# Designing a nanobody against dicarbonyl and L-xylulose reductase

The target is dicarbonyl and L-xylulose reductase, a vertebrate enzyme that reduces L-xylulose to xylitol. The binder is a 125-residue nanobody, and both chains are numbered sequentially, without an antibody numbering scheme.

Target sequence: MWSCWSGVQRAIEMIRGLEHLSYKERPRIGRAVAVALCKAGARVTALSRTAADLESLVRECPGIEPLCLDLADWDATEAAVGAAGPFELLVNNAAVAMLQPFLQVTREAVKRSFDVNFRAVLHVSQIVARQMIAQGLPGAIVNVSSQASQRALRDHAVYCSTKSALDMLSKVMAMELGPHKIRVNTVNPTVVMTDMGRINWSDPQKSAAMINRIPLGKFAEVDDVVNSILFLLSDKSAMTTGSSLMVDGGFLVS

Starting nanobody: QVQLVETGGGLVQTGGSLRLSCKASGRTSDIFIMGWFRQAPGKERDFVAKIGVRNGRTTYADSVKGRFTISRDNASNMVYLLMNNLKPEDTAVYYCAALDWRFVTLSGPGEFTYWGQGTQVTVSS

Modelled complex:
């Protein structure tokens, strides 16, 4: 259990749902991370575009501080995240997945996907990293990526590209921020058994075909991803930076 | 823009005490650290103490540790330096300074962003 965080350590998480139905798992993971951090004793600021989601989250854990914001607005983001800081922990979990066959990829899908999956992460990370350096305290950043950063998927040309870019950005951040005792890592999950994941994989033949390719023989649960994120944020991973942690039961290597 | 105004300087005997005050005004929302520096005649400016405006964490120069206390009142945007057991070598112009997180670089916080005009502290024998 990750109960060693005091009420002094401050965390911010970007909780932004995926706009495509097949990727609704990301809002559930982000919510679960925020609740887990709150229960572990961190002061959590949860950032989302959706006020109702934030209201629901605060009802579940009243200690969570909501920040309702559209990350596409650069100046508003700078002002709001700046005013809410400083932070010692950052989780970048916002993503969109606009799935299109390669020859049908639109200008709008490219712009939107990179604005959310890459640029917003870069911008919020710059703000929070400057705050960490200003305070002179150790920090930790986890970028929630995907196994899709390393594996081609049909209709995922833009999504895969944004996640590959995020993995490389994370390595550069680790290199440059390491002298300030700031660690940066990615978590790269695959299929996660949320309520929607259970519905999508309820066909026994389809489920068996996928599970047969997973060395650990089962789909991941939300808590499997949350526990990996908490580990990478904690002092127990003090020598881990610049890494990408696959949370896929070995799927990527099979 | 942030303005810093120091008050509380003066003449005091060795072993005495003074409390310096610094009021920050203007756009203070991005100020994360406030601190005190001092400059004796013919010498370079030296760090004295700093405090995290939001987390309250303090850092002191070795020469003042145990004798000086920095504190803050965020409701009034005030930072204080309580100087006890003053010595003649503490004689200097004392400057309040503030650090805006937006100007931090990979080389660290660097120099503080805003500076007051200073207040004279003179410790007589």
């Amino acid at each position: 259990m990750w109960s060693c965080w005091s009420g002094v350590q401050r965390a911010i998480e970007m909780i932004r749902g995926l706009e495509h139905l097949s990727y609704k798992e990301r809002p559930r993971i982000g919510r679960a991370v925020a609740v887990a951090l709150c229960k572990a004793g961190a002061r959590v600021t949860a950032l989302s575009r959706t006020a109702a989601d934030l209201e629901s989250l605060v009802r579940e854990c009243p200690g969570i501080e909501p920040l309702c914001l559209d990350l596409a607005d650069w100046d508003a983001t700078e002002a709001a995240v700046g005013a809410a800081g400083p932070f010692e922990l950052l989780v970048n979990n916002a993503a969109v997945a606009m799935l299109q066959p390669f020859l049908q990829v639109t200008r709008e899908a490219v712009k939107r996907s990179f604005d959310v999956n890459f640029r917003a992460v870069l911008h919020v990370s710059q703000i929070v990293a400057r705050q960490m350096i200003a305070q002179g305290l150790p920090g930790a950043i986890v970028n929630v990526s995907s196994q899709a950063s390393q594996r081609a998927l049909r209709d995922h040309a833009v999504y895969c590209s944004t996640k590959s870019a995020l993995d490389m950005l994370s390595k550069v951040m680790a290199m440059e921020l390491g002298p300030h005792k700031i660690r940066v890592n990615t978590v790269n999950p695959t299929v996660v058994m949320t309520d929607m994941g259970r519905i999508n994989w309820s066909d026994p033949q389809k489920s068996a075909a996928m599970i047969n390719r997973i060395p650990l023989g089962k789909f991941a649960e939300v808590d499997d991803v949350v526990n990996s994120i908490l580990f990478l944020l904690s002092d127990k991973s003090a020598m881990t930076t610049g890494s990408s942690l696959m949370v896929d039961g070995g799927f990527l290597v099979s | 823009q942030v303005q810093l105004v120091e008050t509380g300087g003066g003449l005091v005997q060795t072993g005495g005490s003074l409390r310096l005050s610094c009021k920050a005004s203007g756009r203070t929302s991005d100020i994360f650290i406030m601190g005190w520096f001092r400059q004796a005649p013919g010498k370079e400016r030296d760090f004295v103490a700093k405090i995290g405006v939001r987390n309250g964490r303090t850092t002191y120069a070795d020469s003042v540790k145990g004798r000086f206390t920095i504190s803050r009142d965020n409701a009034s945007n005030m930072v204080y330096l309580l100087m006890n057991n003053l010595k003649p070598e503490d004689t200097a112009v004392y400057y309040c300074a503030a650090l805006d997180w937006r100007f931090v670089t990979l080389s660290g916080p660097g120099e503080f962003t805003y500076w007051g005009q200073g207040t004279q502290v003179t410790v007589s024998s």

The target's site includes the helical residues E78, G82 to A84, I127, R130, Q131, I133 to Q135, E176 and L177, along with the loop residues G85, P86, L137 and H180. The nanobody meets it with all three of its binding loops, CDR1, CDR2 and CDR3.

All structures and binding effects described here are computed, and none is measured. Each variant is made from the best design so far, the incumbent, and compared with it.

## 1. L99→N

L99→N, in CDR3, ranks far worse than the starting design. The leucine rests against the target's A134, whereas with asparagine no reliable complex is predicted. A polar amide is probably a poor partner for alanine's methyl group, and it may also unsettle the loop.

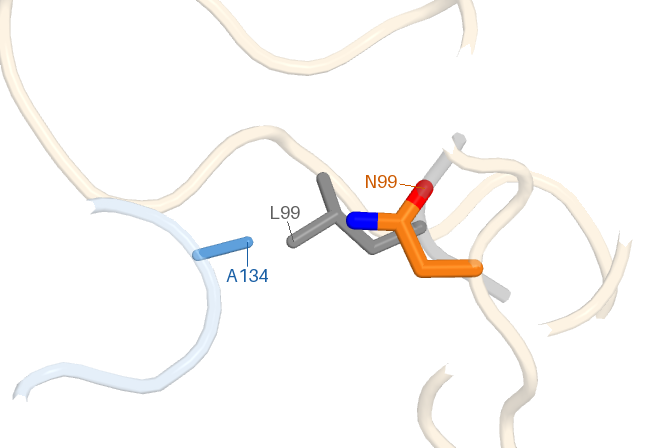
L99→N beside the target's A134, with the old side chain in gray, the new one in orange and target residues in blue. These views use one predicted model apiece and draw its polar contacts as dashes; the text counts only contacts that most of the models share.

## 2. V104→Y

With V104→Y in CDR3, the nanobody is predicted to bind more weakly. Valine nestles against the target's R130, I133 and A134 while its backbone hydrogen-bonds to R130. Tyrosine touches R130 and bonds to that residue's backbone, but loses I133 and A134.

The whole binder shifts. Its K50 and T59 gain hydrogen bonds to the target backbone and its F32 moves from G85 to A134, while its R54 loses packing with P86 and its L99 leaves A134. The ring seems too large for the valine's place.

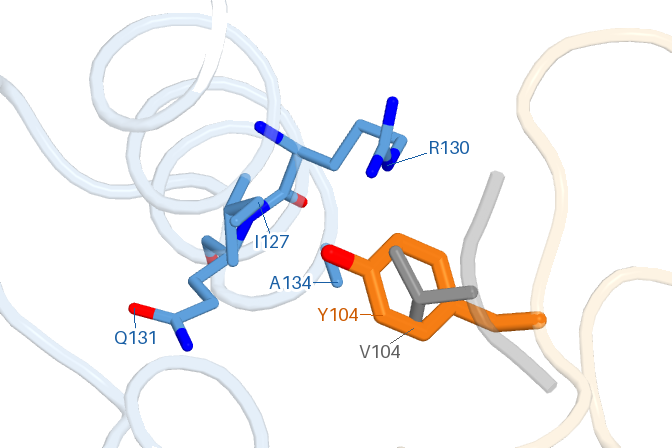
V104→Y near the target's I127, R130, Q131 and A134, with the old binder laid onto the new pose.

## 3. L106→Y

The CDR3 substitution L106→Y ranks much worse. Leucine lies against the target's E176, and its backbone forms a hydrogen bond with H180. The tyrosine variant has no dependable placement on the target, so its contacts cannot be read. Either the rigid ring or its hydroxyl could be responsible.

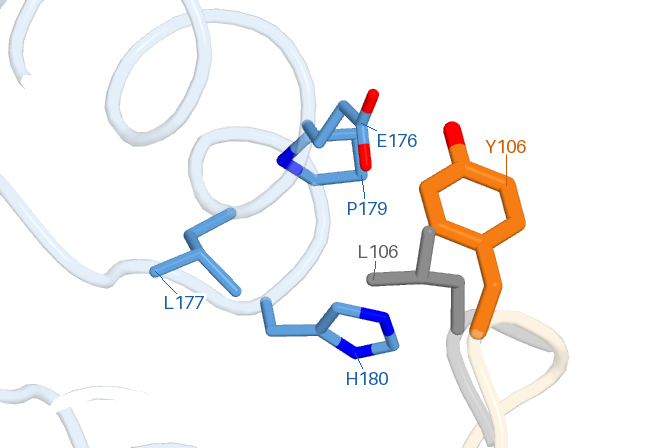
L106→Y with the target's E176, L177, P179 and H180.

## 4. L99→V

Predicted binding is weaker for L99→V. Valine keeps this CDR3 position nonpolar, but it is a carbon shorter than leucine and only grazes the target's A134. The penalty is milder than with asparagine, which suggests that both hydrophobicity and size matter here.

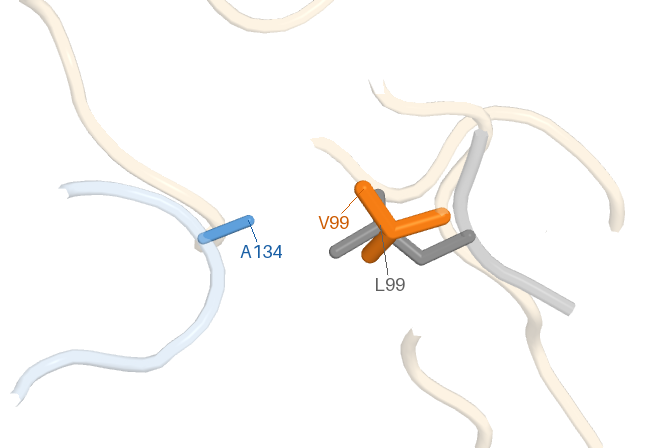
L99→V next to the target's A134.

## 5. S107→W

S107→W, also in CDR3, ranks worse than the incumbent. Serine and tryptophan both make only glancing contact with the target's H180, so the large ring adds no useful packing. The contacts do not explain the decline.

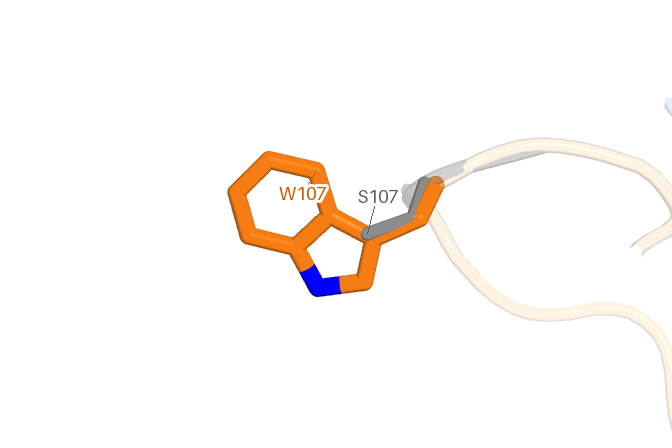
S107→W, with no target residue close enough to be drawn.

## 6. L106→F

The L106→F variant is predicted to bind far more weakly. Leucine's contact with the target's E176 and its backbone bond to H180 again give way to an uncertain pose. Since phenylalanine lacks tyrosine's hydroxyl and fares badly too, the aromatic ring is the likelier problem.

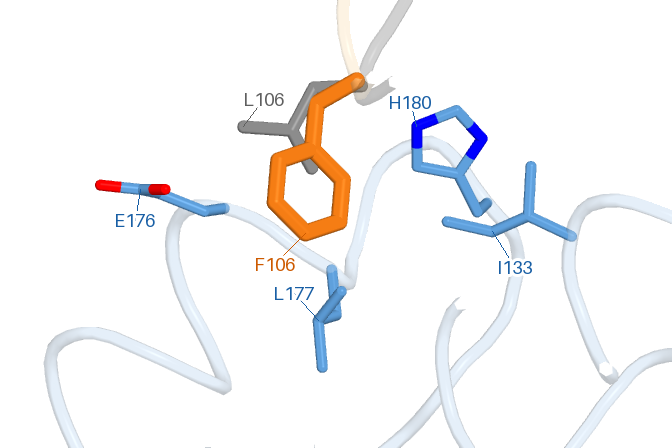
L106→F among the target's I133, E176, L177 and H180.

## 7. T105→I

T105→I in CDR3 ranks far worse. Threonine only brushes the target's I133, yet with isoleucine the nanobody finds no convincing position. So faint a contact cannot account for this. The threonine may help shape the loop between V104 and L106, both of which hydrogen-bond to the target through their backbones.

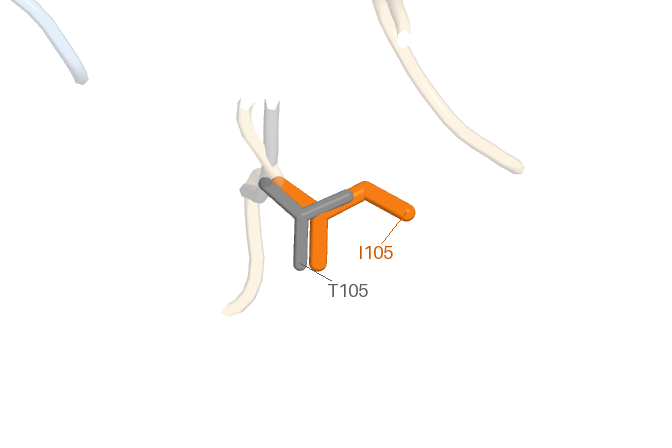
T105→I, with no target residue near enough to appear.

## 8. F32→I

F32→I, in CDR1, is predicted to bind more tightly and becomes the incumbent. Phenylalanine lies against the target's G85, P86 and Q131. Isoleucine keeps P86 and Q131 and exchanges G85 for A134. In CDR2, the binder's R54 gains a salt bridge with the target's E65 and loses a hydrogen bond to the G85 backbone.

A smaller aliphatic side chain may fit this surface better than a flat ring, although the rearrangement of R54 could also contribute.

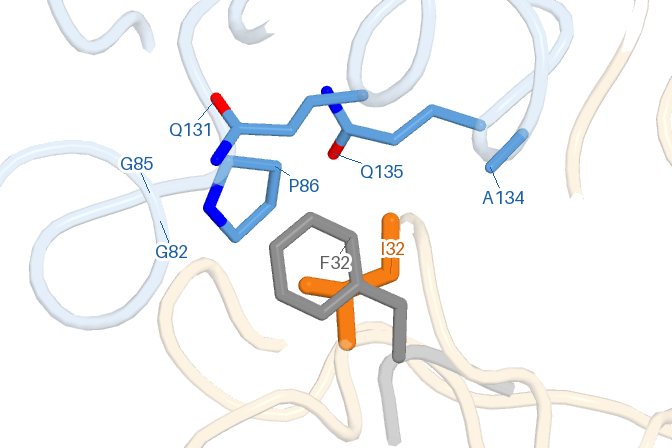
F32→I with the target's G85, P86, Q131 and A134 among the residues shown.

## 9. S107→A

S107→A leaves the ranking essentially unchanged, and the incumbent keeps its serine. Alanine, like serine, just skims the target's H180. The hydroxyl appears dispensable, and the comparison with tryptophan suggests that a small residue suits this CDR3 position.

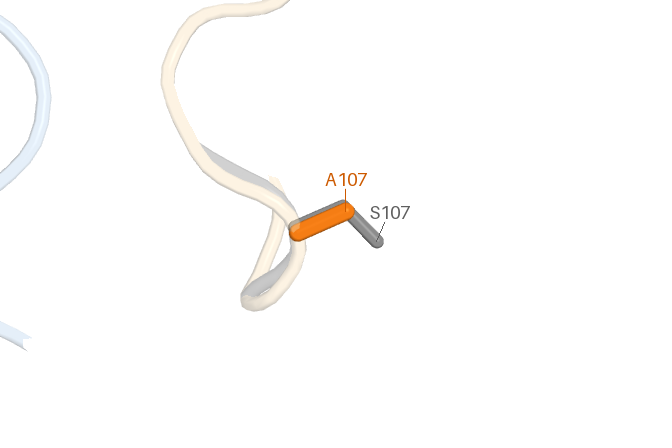
S107→A, with no target residue within drawing range.

## 10. L99→I

L99→I ranks about level with the incumbent and is not carried forward. Isoleucine touches the target's A134 more lightly than leucine does. Valine's contact is also light, yet valine ranks worse, so A134 alone cannot explain the series. A leucine-sized nonpolar side chain may matter partly for the nanobody's own packing.

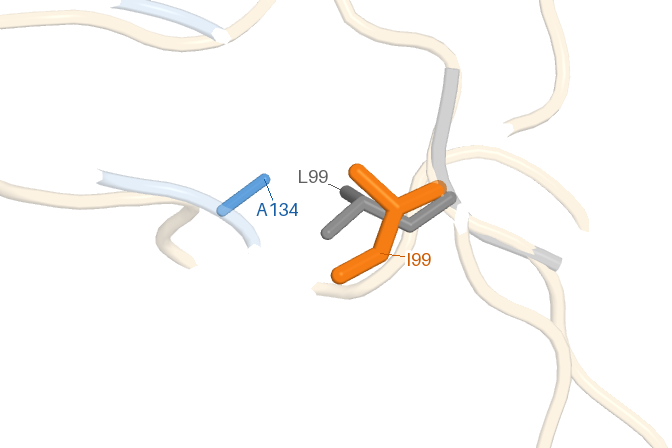
L99→I alongside the target's A134.

## 11. R54→V

For R54→V in CDR2, predicted binding is much weaker. In the incumbent, the arginine lies against the target's R10, A84 and P86, forms a salt bridge with E65 and hydrogen-bonds to the backbone of A83 and A84. Valine retains only the packing with R10 and P86.

The substitution removes a positive charge from beside the target's R10, but any relief is apparently outweighed by the lost polar contacts. A short hydrocarbon side chain cannot donate hydrogen bonds to backbone carbonyls.

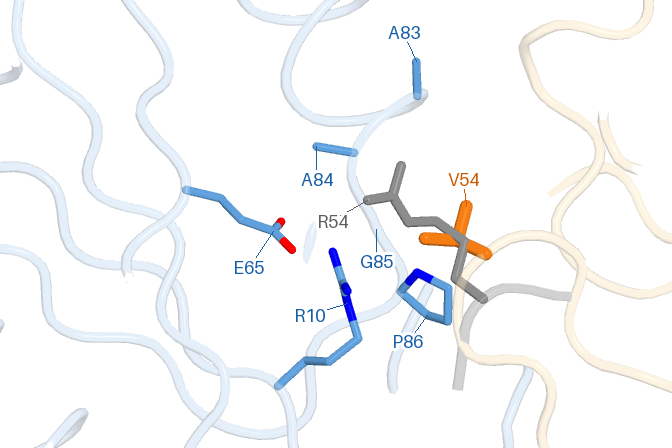
R54→V with the target's R10, E65, A83, A84, G85 and P86.

## 12. I32→L

I32→L ranks better and takes over as the incumbent. In CDR1, leucine keeps isoleucine's contacts with the target's P86 and Q131 but gives up A134. The binder's R54 moves too: it gains hydrogen bonds to the backbone of G82 and G85 and settles against A83. It leaves the like charge of R10, and loses the E65 salt bridge and its bond to the A83 backbone.

Leucine and isoleucine are isomers, so the gain probably comes from shape. Branching farther from the backbone may improve the local fit or allow R54 a better position.

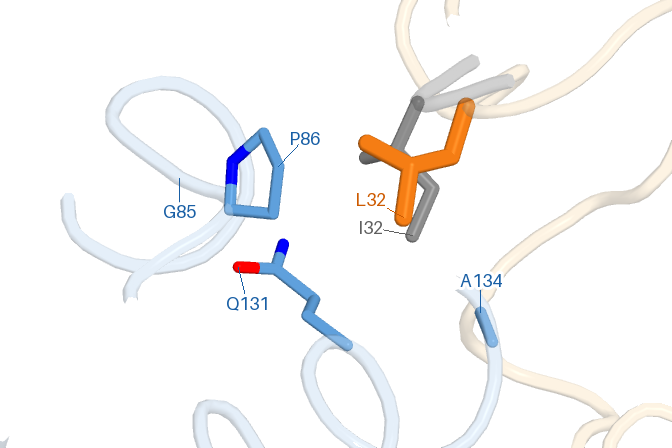
I32→L near the target's G85, P86, Q131 and A134.

## 13. W101→S

The W101→S variant ranks far below the incumbent. This CDR3 tryptophan spreads across the target's G82, I127, R130 and Q131, and with serine no trustworthy complex emerges. Glycine leaves room for a broad ring, and the other residues offer hydrocarbon surface along their side chains. Serine is presumably too small and polar to cover that patch.

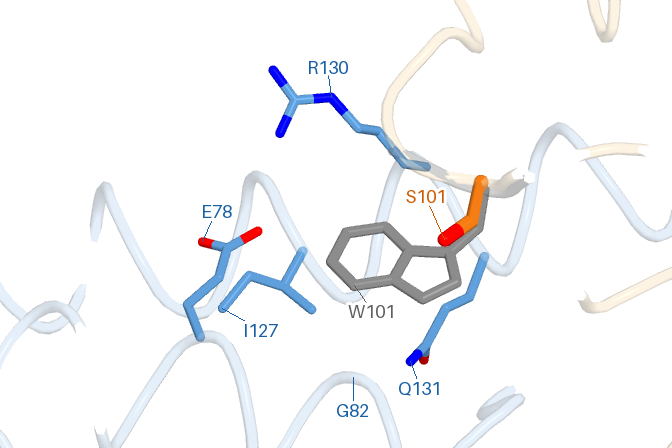
W101→S with the target's E78, G82, I127, R130 and Q131.

## 14. W101→F

W101→F is predicted to bind more weakly, though the drop is smaller than with serine. Phenylalanine reaches the same target residues as tryptophan: G82, I127, R130 and Q131. However, the binder's V104 loses both its packing and its backbone hydrogen bond with R130. The smaller ring may fill the patch less fully and give the neighboring part of CDR3 less support.

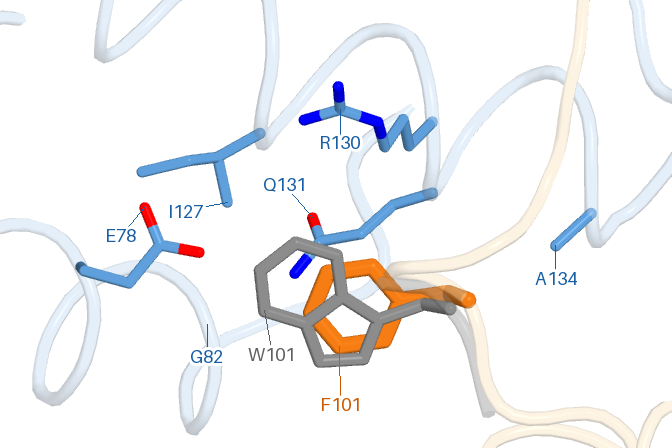
W101→F among the target's E78, G82, I127, R130, Q131 and A134.

## 15. P109→F

With P109→F in CDR3, predicted binding is about the same, and the proline stays. Proline lightly touches the target's I133 and A134, whereas phenylalanine leans against H180. The binder's R57 gains a salt bridge with the target's E88, while V104 loses its backbone hydrogen bond to R130. These changes may offset each other, and they show that losing this bond does not always lower the ranking.

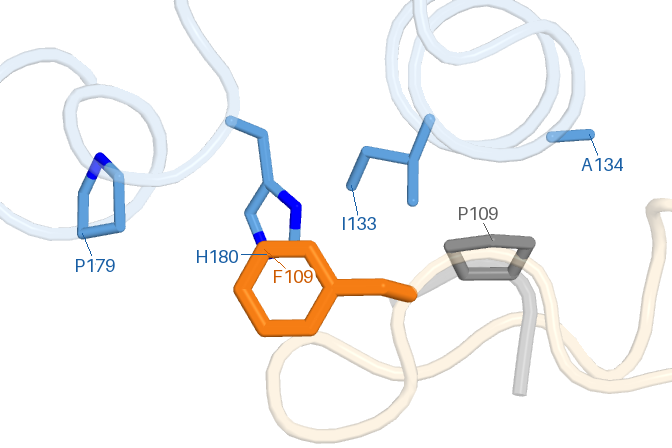
P109→F with the target's I133, A134, P179 and H180.

## The resulting design

The best design is variant 12. It differs from the start only by F32→L, reached through isoleucine, and it ranks far better. Confidence in its predicted interface is moderate.

Final nanobody: QVQLVETGGGLVQTGGSLRLSCKASGRTSDILIMGWFRQAPGKERDFVAKIGVRNGRTTYADSVKGRFTISRDNASNMVYLLMNNLKPEDTAVYYCAALDWRFVTLSGPGEFTYWGQGTQVTVSS

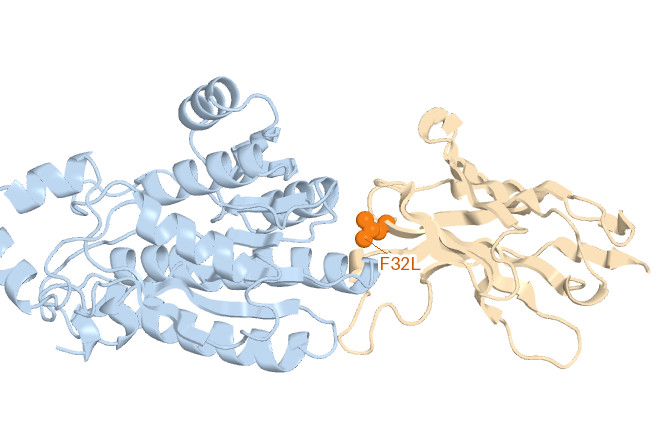
The whole final complex, with the target in pale blue, the binder in pale orange and the side chain that differs from the start as orange spheres.

## What this target wants from a binder

The predictions favor an aliphatic side chain at binder position 32, against the target's P86 and Q131, with leucine ahead of isoleucine and both ahead of phenylalanine. At 54 they favor arginine, whose long side chain can hydrogen-bond to the target backbone between G82 and G85. The binder's N55 bonds to Q135 and its R57 contacts L137, but neither position is varied here.

In CDR3, the predictions favor tryptophan at 101 to cover G82, I127, R130 and Q131. They favor a compact valine at 104, against R130, I133 and A134, and leucine at 106, beside E176 and H180. Position 99 does best with leucine or isoleucine, 105 with its threonine, and 107 with a small residue. Position 109 tolerates proline or phenylalanine.

The changes to avoid, by these predictions, are aromatic rings at 104, 106 and 107, a shorter or polar residue at 99, isoleucine at 105, and smaller side chains at 54 and 101.